Client: Which surface of the target, an anti-sigma factor antagonist from Micromonospora, does this minibinder cover?

Consultant: A mostly helical patch, where leucines, valines and alanines lie among arginines. The structures and binding outcomes we discuss all come from modelled complexes, not measurements.

Client: The target sequence is: MGERSDRIDVQVSVGDKVVQVRVAGEVDIATVAAFRSALWSAPARPVVQLELSGLRLLSAAGVRTLLAAHLRIRARGGELVLVDPTPVVARVLRATGLHRVMPILEPARVVEAARRPVPADLIGAARRPPAAPDGLVLAA

My 70-residue starting binder, the initial template, is: NIKKKYDEYWKNLLKILVKLYKEHEKKNGPDADLDEFIDYLLKLMKKGKKIFLKKHPKEIKEYLKKKKKQ

The predicted pose of the binder on its target:
């Protein structure tokens, strides 16, 4: 169950081992309560994936909530994983140091729900990652 | 290898942050307002980077010398 307004949309999807929280729009002082509520009300699972591809703004209030959620989840034995941040949000994560303490996955590394053998003729041509994704460099 | 020490520093810092969060939650309850506490932790992350760089000045200087020669 998610929360939606003119400025923020939060969708929660609960699986057996993973809770996916998808956030779109803007997270700032006016909208952060919805963001926090979704993260705090999600059922416990070993992994919480926070999907950020639709997030256009992450303010200081959002950064605080994100770190708090991360530490809370870790304290309970889980892991928070950030997925596909926009360039603007990725810059905020780097500037605050959050990229150092929480994992960030890019679209090419998001695991499909069911892995299947892929015919050889489809693997390399189907999708090209952006020429310079910094994901591998950021690990350094 | 200063890069390895820096990565290890962040891994250790995360462990400390989780410990401090657990202690805060134990003392104040799971529903306590976290804003001031989290701001404090964010400042620790920022200060900790500065402290790490100050504690390893010889290694940082040698690393920078190697980059200059290239």
């Amino acid at each position: 169950m998610g929360e939606r307004s003119d400025r923020i949309d939060v969708q929660v999807s609960v699986g057996d081992k993973v809770v996916q929280v998808r956030v779109a729009g803007e997270v700032d002082i006016a909208t952060v309560a919805a963001f926090r509520s979704a993260l705090w009300s999600a059922p416990a699972r070993p992994v919480v994936q926070l999907e950020l591809s639709g997030l256009r703004l992450l303010s200081a209030a959002g950064v605080r909530t994100l770190l708090a959620a991360h530490l809370r989840i870790r304290a309970r034995g889980g892991e928070l994983v950030l997925v596909d941040p926009t360039p603007v949000v990725a810059r905020v994560l780097r500037a605050t140091g959050l990229h150092r303490v929480m994992p960030i996955l890019e679209p090419a590394r998001v695991v499909e729900a069911a892995r299947r053998p892929v015919p050889a003729d489809l693997i390399g041509a189907a999708r090209r990652p952006p020429a310079a994704p910094d994901g591998l460099v950021l690990a350094a | 290898n200063i890069k390895k020490k820096y990565d290890e520093y962040w891994k250790n810092l995360l462990k400390i942050l989780v410990k401090l969060y657990k202690e805060h939650e134990k003392k104040n309850g799971p529903d306590a307002d976290l804003d001031e506490f989290i701001d404090y932790l964010l400042k620790l992350m920022k200060k900790g980077k500065k402290i790490f760089l100050k504690k390893h000045p010889k290694e940082i200087k040698e690393y920078l010398k190697k980059k200059k020669k290239q």

All substitutions are in the binder, beginning with p.Tyr6Phe/p.Leu14Ala/p.Lys22Val/p.Leu41Tyr. Tyr6 meets target Arg100, Leu14 target Val101 and Lys22 target Ala75, while Leu41 grazes target Leu67 and Leu71. How is the thermodynamic favourability of binding affected?

Consultant: It is predicted to fall sharply, and no reliable binding arrangement emerges. Shrinking Leu14 may leave a gap and Tyr41 may crowd the interface, but neither effect is isolated.

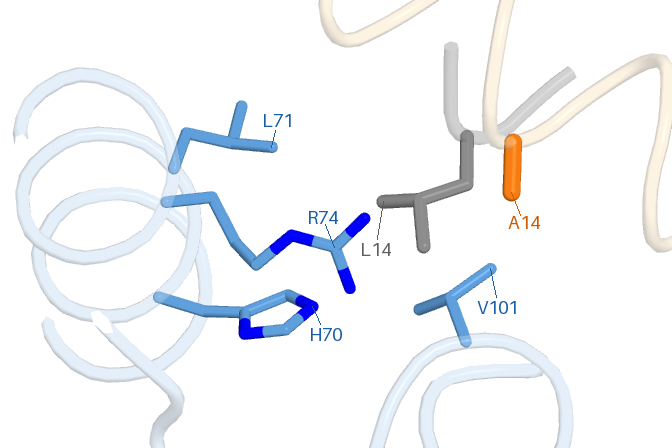
Binder p.Leu14Ala overlaid on the template pose near target His70, Leu71, Arg74 and Val101, with the old side chain gray, the new one orange and target residues blue. In every panel, a dashed line is a polar contact in that particular model; a bond that most other predictions lack is treated as absent in the text.

Client: Does p.Tyr6Glu/p.Asp7Arg/p.Leu17Met/p.Lys49Gln enhance binding? In the first helix, Tyr6 and, faintly, Asp7 touch target Arg100, and Leu17 touches target Leu71. Lys49 has no lasting contact.

Consultant: Yes, predicted binding improves, and this becomes the template. Glu6 forms a salt bridge with target Arg100, Gln49 brushes that arginine, and binder Arg7 stays clear. Met17 spans target Leu71 and Val101, though binder Trp10 loses Val101. Methionine's flexible reach and less positive charge at position 49 may both help.

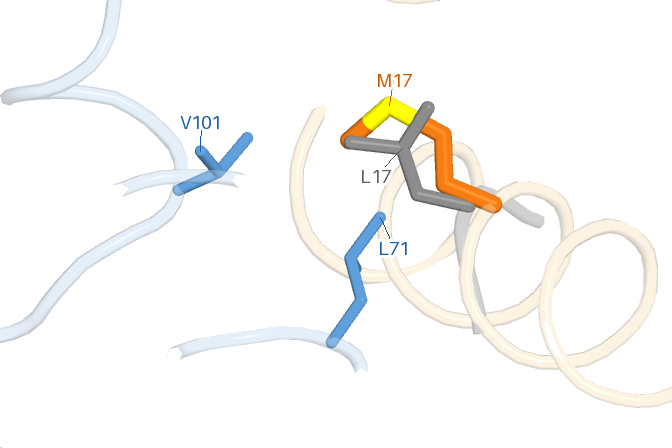
Binder p.Leu17Met with target Leu71 and Val101.

Client: Would I regret ordering p.Glu6Ile/p.Leu14Tyr/p.Lys22Phe/p.Leu64Trp? Glu6 pairs with target Arg100, Leu14 now meets target His70, and Lys22 meets target Ala75. Binder Leu64 is off the interface.

Consultant: Probably; predicted binding gets worse. Tyr14 hydrogen-bonds to target His70 and reaches Leu71, Arg74 and Val101. But the binder shifts, the salt bridge goes, and positions 18 and 22 both leave target Ala75. The gains apparently fail to cover the losses.

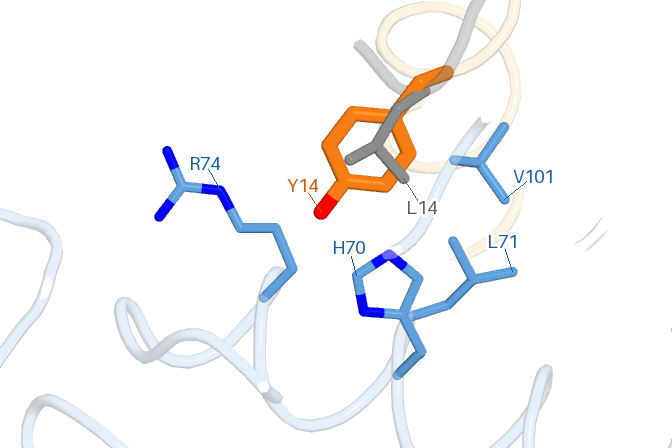
Binder p.Leu14Tyr with target His70, Leu71, Arg74 and Val101.

Client: Does p.Tyr9Met/p.Trp10Gly/p.Leu42Phe/p.Gln49Lys make a weaker binder? Trp10 rests against target Arg100, Gln49 brushes it, and Leu42 covers target Val63 and Leu67. Tyr9 has no partner.

Consultant: Yes, weaker in the prediction. Phe42 adds target Leu98, but Gly10 keeps only faint contact, Lys49 puts positive charge beside target Arg100, and Glu6 loses its salt bridge. Repulsion and glycine's tendency to loosen helices are plausible causes.

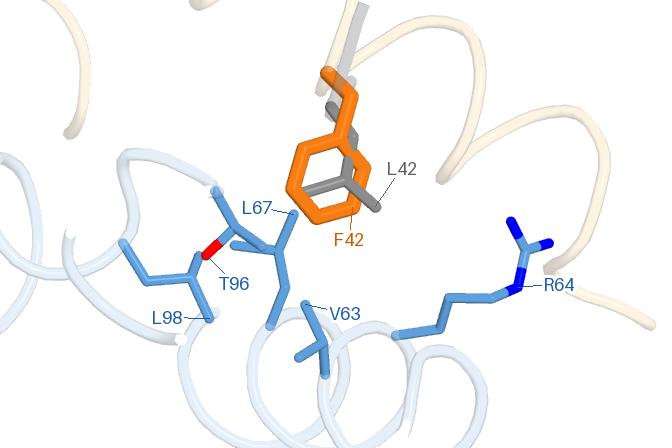
Binder p.Leu42Phe with target Val63, Arg64, Leu67 and Leu98.

Client: Is p.Lys22Arg/p.Asp39Glu/p.Leu42Ala/p.Leu53Tyr an improvement? Lys22 touches target Ala75, Asp39 pairs with target Arg64, Leu42 covers target Val63 and Leu67, and Leu53 is outside the interface.

Consultant: No, a large predicted regression. Arg22 hydrogen-bonds to the backbone of target Ala75, but Glu39 loses the salt bridge and Ala42 scarcely reaches target Leu67. I suspect mainly the lost hydrophobic bulk in the second helix.

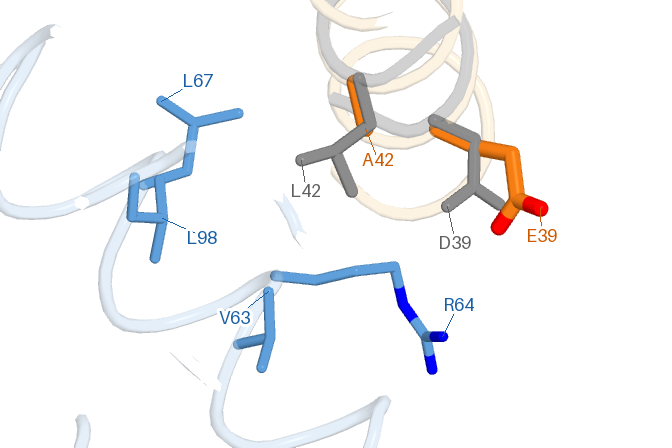
Binder p.Leu42Ala/p.Asp39Glu with target Val63, Arg64 and Leu67.

Client: What happens to binding favourability with p.Glu6Asp/p.Pro30Trp/p.Leu34His/p.Asp35Ser? Glu6 pairs with target Arg100. The rest make light contacts: the loop's Pro30 with target Arg76, Leu34 with target Trp40 and Ala68, and Asp35 with target Arg64.

Consultant: It goes down in the prediction. Asp6 keeps the bridge and Trp30 settles against target Trp40 and Arg72, while His34 loses contact and the binder shifts. The contacts leave the decline largely unexplained.

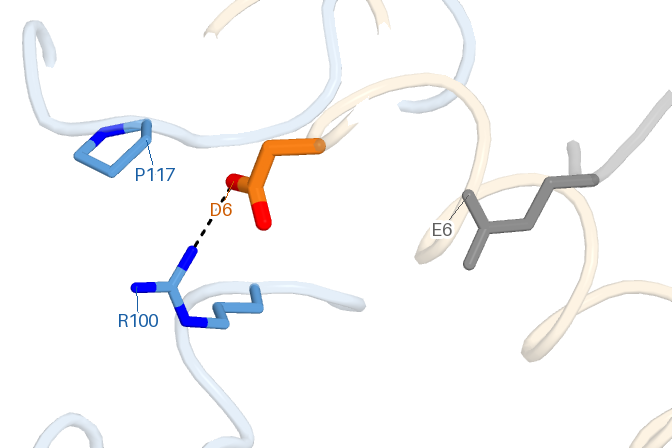
Binder p.Glu6Asp with target Arg100 and Pro117.

Client: Does p.Met17Leu/p.Tyr21Lys/p.Leu34Ala/p.Tyr63Arg enhance binding? Met17 spans target Leu71 and Val101, Tyr21 covers target Leu71, Arg72 and Ala75, and Leu34 skims target Trp40 and Ala68. Binder Tyr63 is off the interface.

Consultant: No, predicted binding is greatly reduced, with no dependable pose. The starting binder docks with Leu17, so Lys21 is a likelier cause: it replaces a broad ring with positive charge near target arginines.

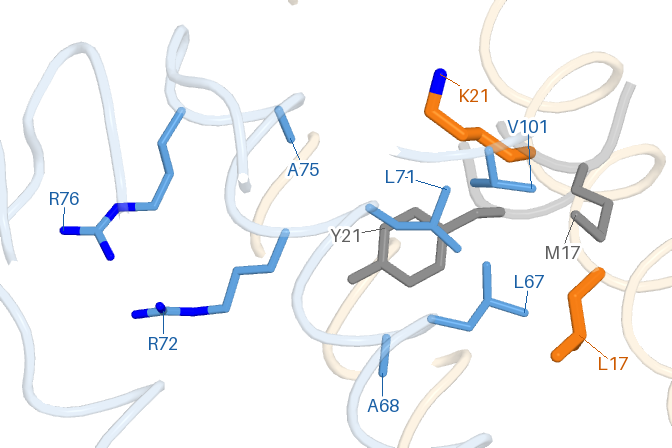
Binder p.Tyr21Lys/p.Met17Leu with target Leu71, Arg72, Ala75 and Val101.

Client: Is p.Trp10Gln/p.Met45Val an order I'd regret? Trp10 lies against target Arg100, and Met45 against target Gly97, Leu98 and Val101.

Consultant: Probably; binding is predicted to worsen. Gln10 still meets target Arg100, but Val45 retains only target Gly97, although binder Leu42 picks up target Arg64 and Leu98. Short, branched valine probably lacks the reach this hydrophobic patch needs.

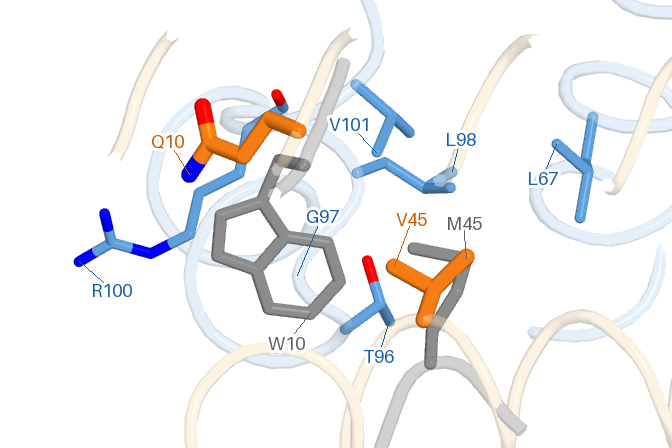
Binder p.Met45Val/p.Trp10Gln with target Gly97, Leu98, Arg100 and Val101.

Client: Does p.Glu6Thr/p.Trp10Gln/p.Ile38Tyr/p.Gln49Ser weaken the binder? Glu6, Trp10 and, lightly, Gln49 touch target Arg100. Ile38 sits against target Arg64, Leu67 and Ala68.

Consultant: Yes, it is predicted to be much weaker. Tyr38 keeps those neighbours, but the binder shifts, its Val18 leaves target Arg74 and Ala75, and the other substituted positions all but abandon target Arg100. The larger ring may prop the helices away.

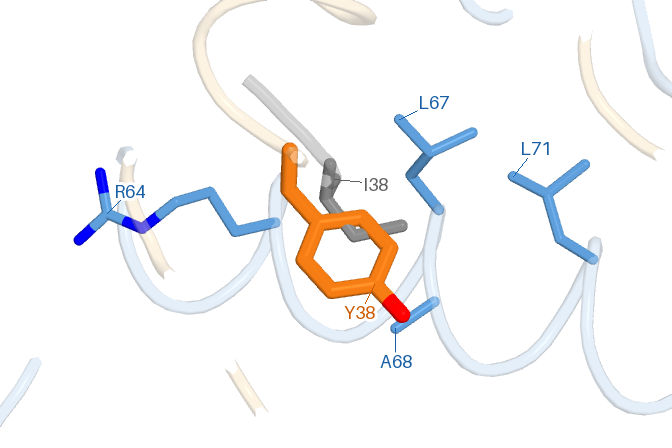
Binder p.Ile38Tyr with target Arg64, Leu67 and Ala68.

Client: Does p.Lys3Arg/p.Arg7Met/p.Tyr21Arg/p.Leu41Phe represent an improvement? Tyr21 covers target Leu71, Arg72 and Ala75. Lys3 grazes target Asp134, Leu41 grazes target Leu67 and Leu71, and binder Arg7 is free.

Consultant: No, a severe predicted regression. The binder docks differently, with Arg21 at target Gly97, Met7 at target Leu57, and Arg3 paired with target Glu26 but near target Arg7. As with lysine, a positive residue replacing Tyr21 accompanies loss of the original pose, suggesting that the ring anchors it.

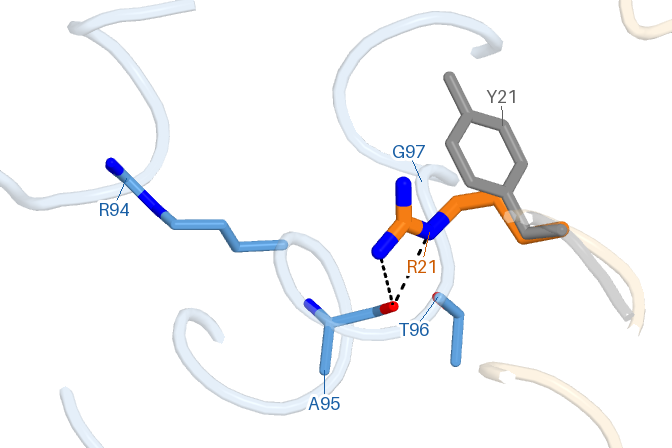
Binder p.Tyr21Arg with target Arg94, Ala95, Thr96 and Gly97.

Client: How does p.Lys3Asp/p.Glu6Lys/p.Gln49Phe/p.Leu64Ile affect binding favourability? Lys3 grazes target Asp134, Glu6 pairs with target Arg100, Gln49 brushes that arginine, and binder Leu64 has no partner.

Consultant: It is essentially unaffected in the prediction, so the template stays. None of the new residues holds a contact, but the binder shifts and its Trp10 regains target Val101. The Glu6 salt bridge therefore looks dispensable.

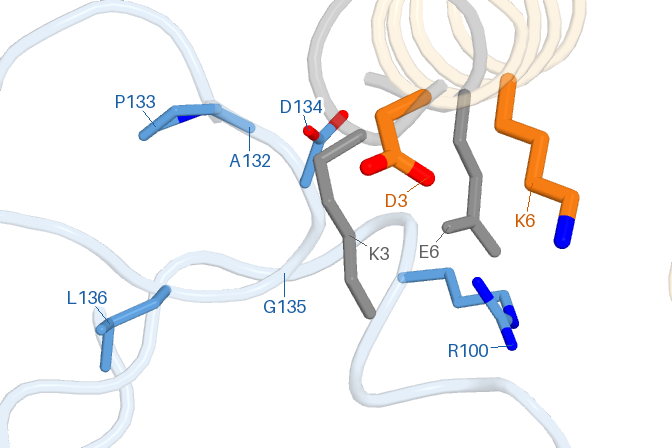
Binder p.Glu6Lys/p.Lys3Asp with target Arg100 and Asp134.

Client: Does p.Leu14Ile/p.Leu42Glu enhance binding? Leu14 meets target His70, and Leu42 meets target Val63 and Leu67.

Consultant: No, it sharply reduces predicted binding. Glu42 forms a salt bridge with target Arg64, and Ile14 moves to target Val101. The binder shifts, Met45 leaves target Gly97 and Leu98, and Glu6 loses its bridge. An ion pair is probably a poor exchange for hydrophobic cover at position 42.

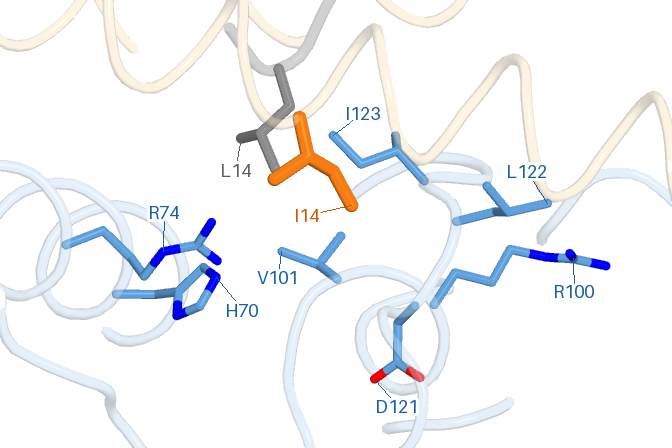
Binder p.Leu14Ile with target His70, Arg74 and Val101.

Client: Would I regret p.Lys22Glu/p.Asp39Ser/p.Leu42Phe/p.Tyr63Phe? Lys22 touches target Ala75, Asp39 pairs with target Arg64, Leu42 covers target Val63 and Leu67, and binder Tyr63 has no partner.

Consultant: Not really; predicted binding is about unchanged, and the template stays. Glu22 keeps target Ala75, and Ser39 gives up the bridge. Phe42 covers target Val63, Arg64, Leu67 and Leu98. Either it compensates or the bridge matters little; in both cases phenylalanine seems to fit.

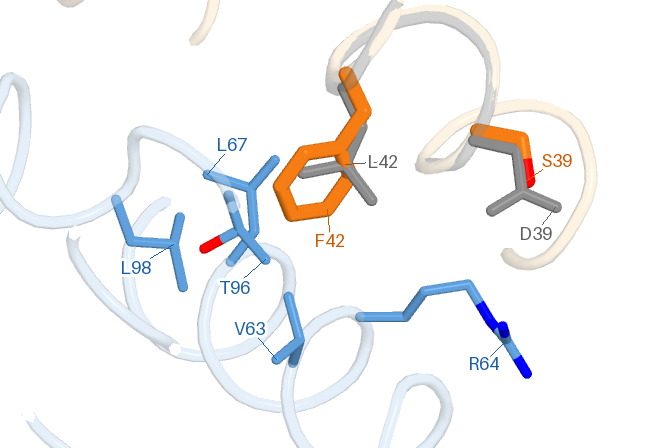
Binder p.Leu42Phe/p.Asp39Ser with target Val63, Arg64, Leu67 and Leu98.

Client: Does p.Ile16Glu/p.Glu36Ala/p.Leu53Ile/p.Lys67Gln make a weaker binder? None of the old residues keeps contact with the target.

Consultant: No, predicted binding is much the same. The replacements also stay off the interface, which probably explains the tolerance. We keep the template.

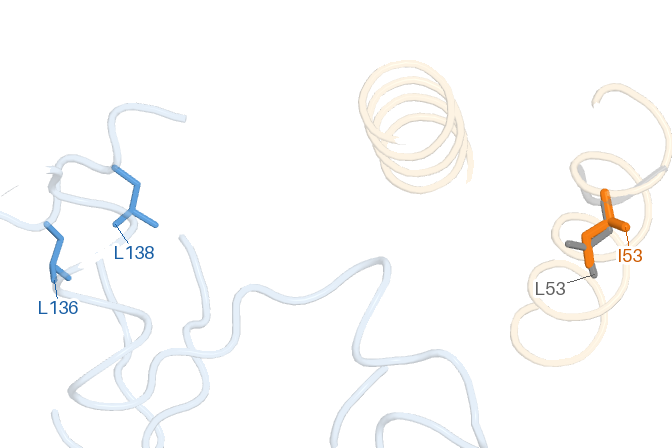
Binder p.Leu53Ile with target Leu136 and Leu138.

Client: Is p.Met17Pro/p.Leu53Asn an improvement? Met17 spans target Leu71 and Val101, while Leu53 has no partner.

Consultant: No, the prediction is a steep regression. Pro17 only skims target Leu71, Asn53 makes no contact, and the binder shifts. Proline lacks the backbone hydrogen a helix needs, so it probably distorts the first helix as well as removing methionine's reach.

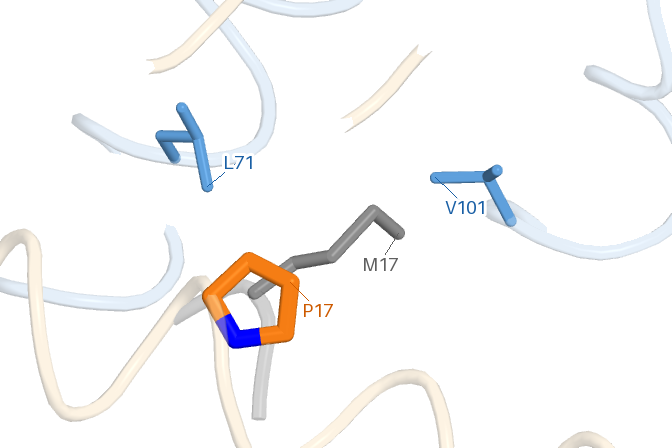
Binder p.Met17Pro with target Leu71 and Val101.

Client: How is binding favourability affected by p.Trp10Asn/p.Gly48Ala? Trp10 rests against target Arg100, and Gly48, in the second helix, has no lasting contact.

Consultant: It is predicted to go up, making this the template. Asn10 still meets target Arg100, and Ala48 stays off the target. The binder shifts and Glu6 loses its bridge, while Gln49 now hydrogen-bonds to that arginine. Alanine may steady the helix, or the smaller asparagine may allow better seating; the design cannot separate them.

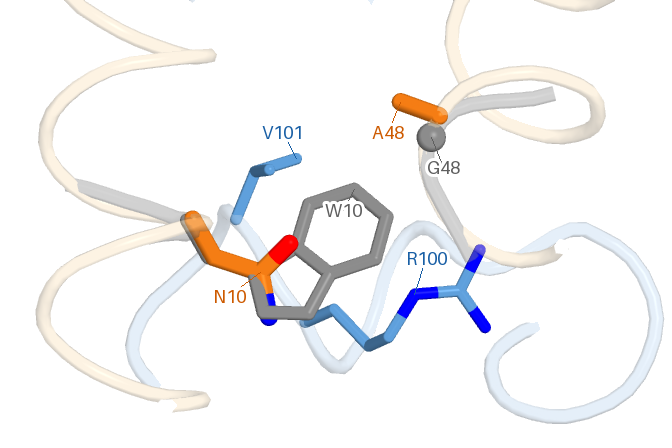
Binder p.Trp10Asn/p.Gly48Ala with target Arg100 and Val101.

Client: Does p.Glu6Gln/p.Arg7Tyr enhance binding? Glu6 now only grazes target Arg100, and binder Arg7 is free.

Consultant: No, predicted binding is practically unaltered, so the template stays. Gln6 still grazes that arginine and Tyr7 finds no partner, suggesting that both positions are peripheral.

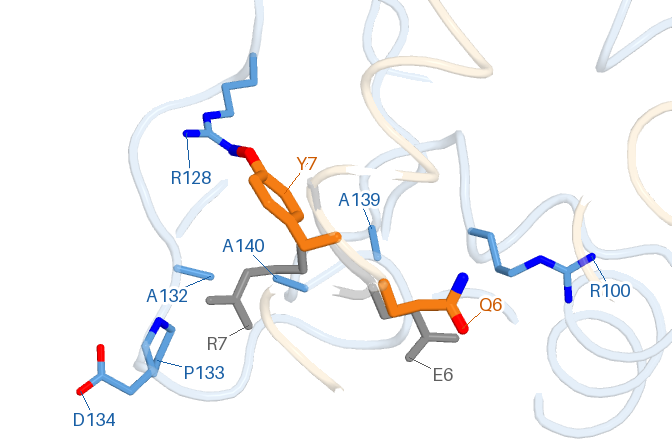
Binder p.Arg7Tyr/p.Glu6Gln with target Arg100 and Asp134.

Client: Which design is best overall?

Consultant: The one carrying p.Tyr6Glu/p.Asp7Arg/p.Trp10Asn/p.Leu17Met/p.Gly48Ala/p.Lys49Gln. It has a confidently modelled interface and is predicted to bind better than the starting binder.

Its sequence is: NIKKKEREYNKNLLKIMVKLYKEHEKKNGPDADLDEFIDYLLKLMKKAQKIFLKKHPKEIKEYLKKKKKQ

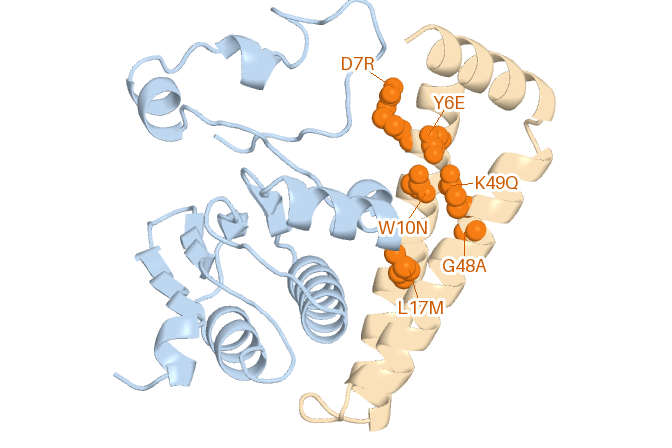
The whole final complex, with the target pale blue, the binder pale orange and side chains that differ from the start as orange spheres.

Client: So what does this target want from a binder?

Consultant: The predictions favor hydrophobic cover from two intact helices, though grouped substitutions leave each position's share uncertain. The first helix offers Leu14 to target His70 and Arg74, Met17 to target Leu71 and Val101, Val18 to target Arg74 and Ala75, and Tyr21's ring to target Leu71, Arg72 and Ala75. The second places Ile38 at target Ala68, leucine or phenylalanine at position 42 over target Val63 and Leu67, and the long Met45 at target Gly97 and Leu98.

At the rim, neutral polar Asn10 and Gln49 suit target Arg100. Binder Glu25 and Asp39 pair with target Arg76 and Arg64, respectively, although the bridges from positions 6 and 39 can be lost without a net predicted cost.

The predictions argue against positive charge at binder position 21, lysine at 49, a tiny or charged residue at 42, a short one at 45, tyrosine at 38, and proline or glycine in the first helix's binding face. They do not favor extra contacts that come at the expense of the hydrophobic core.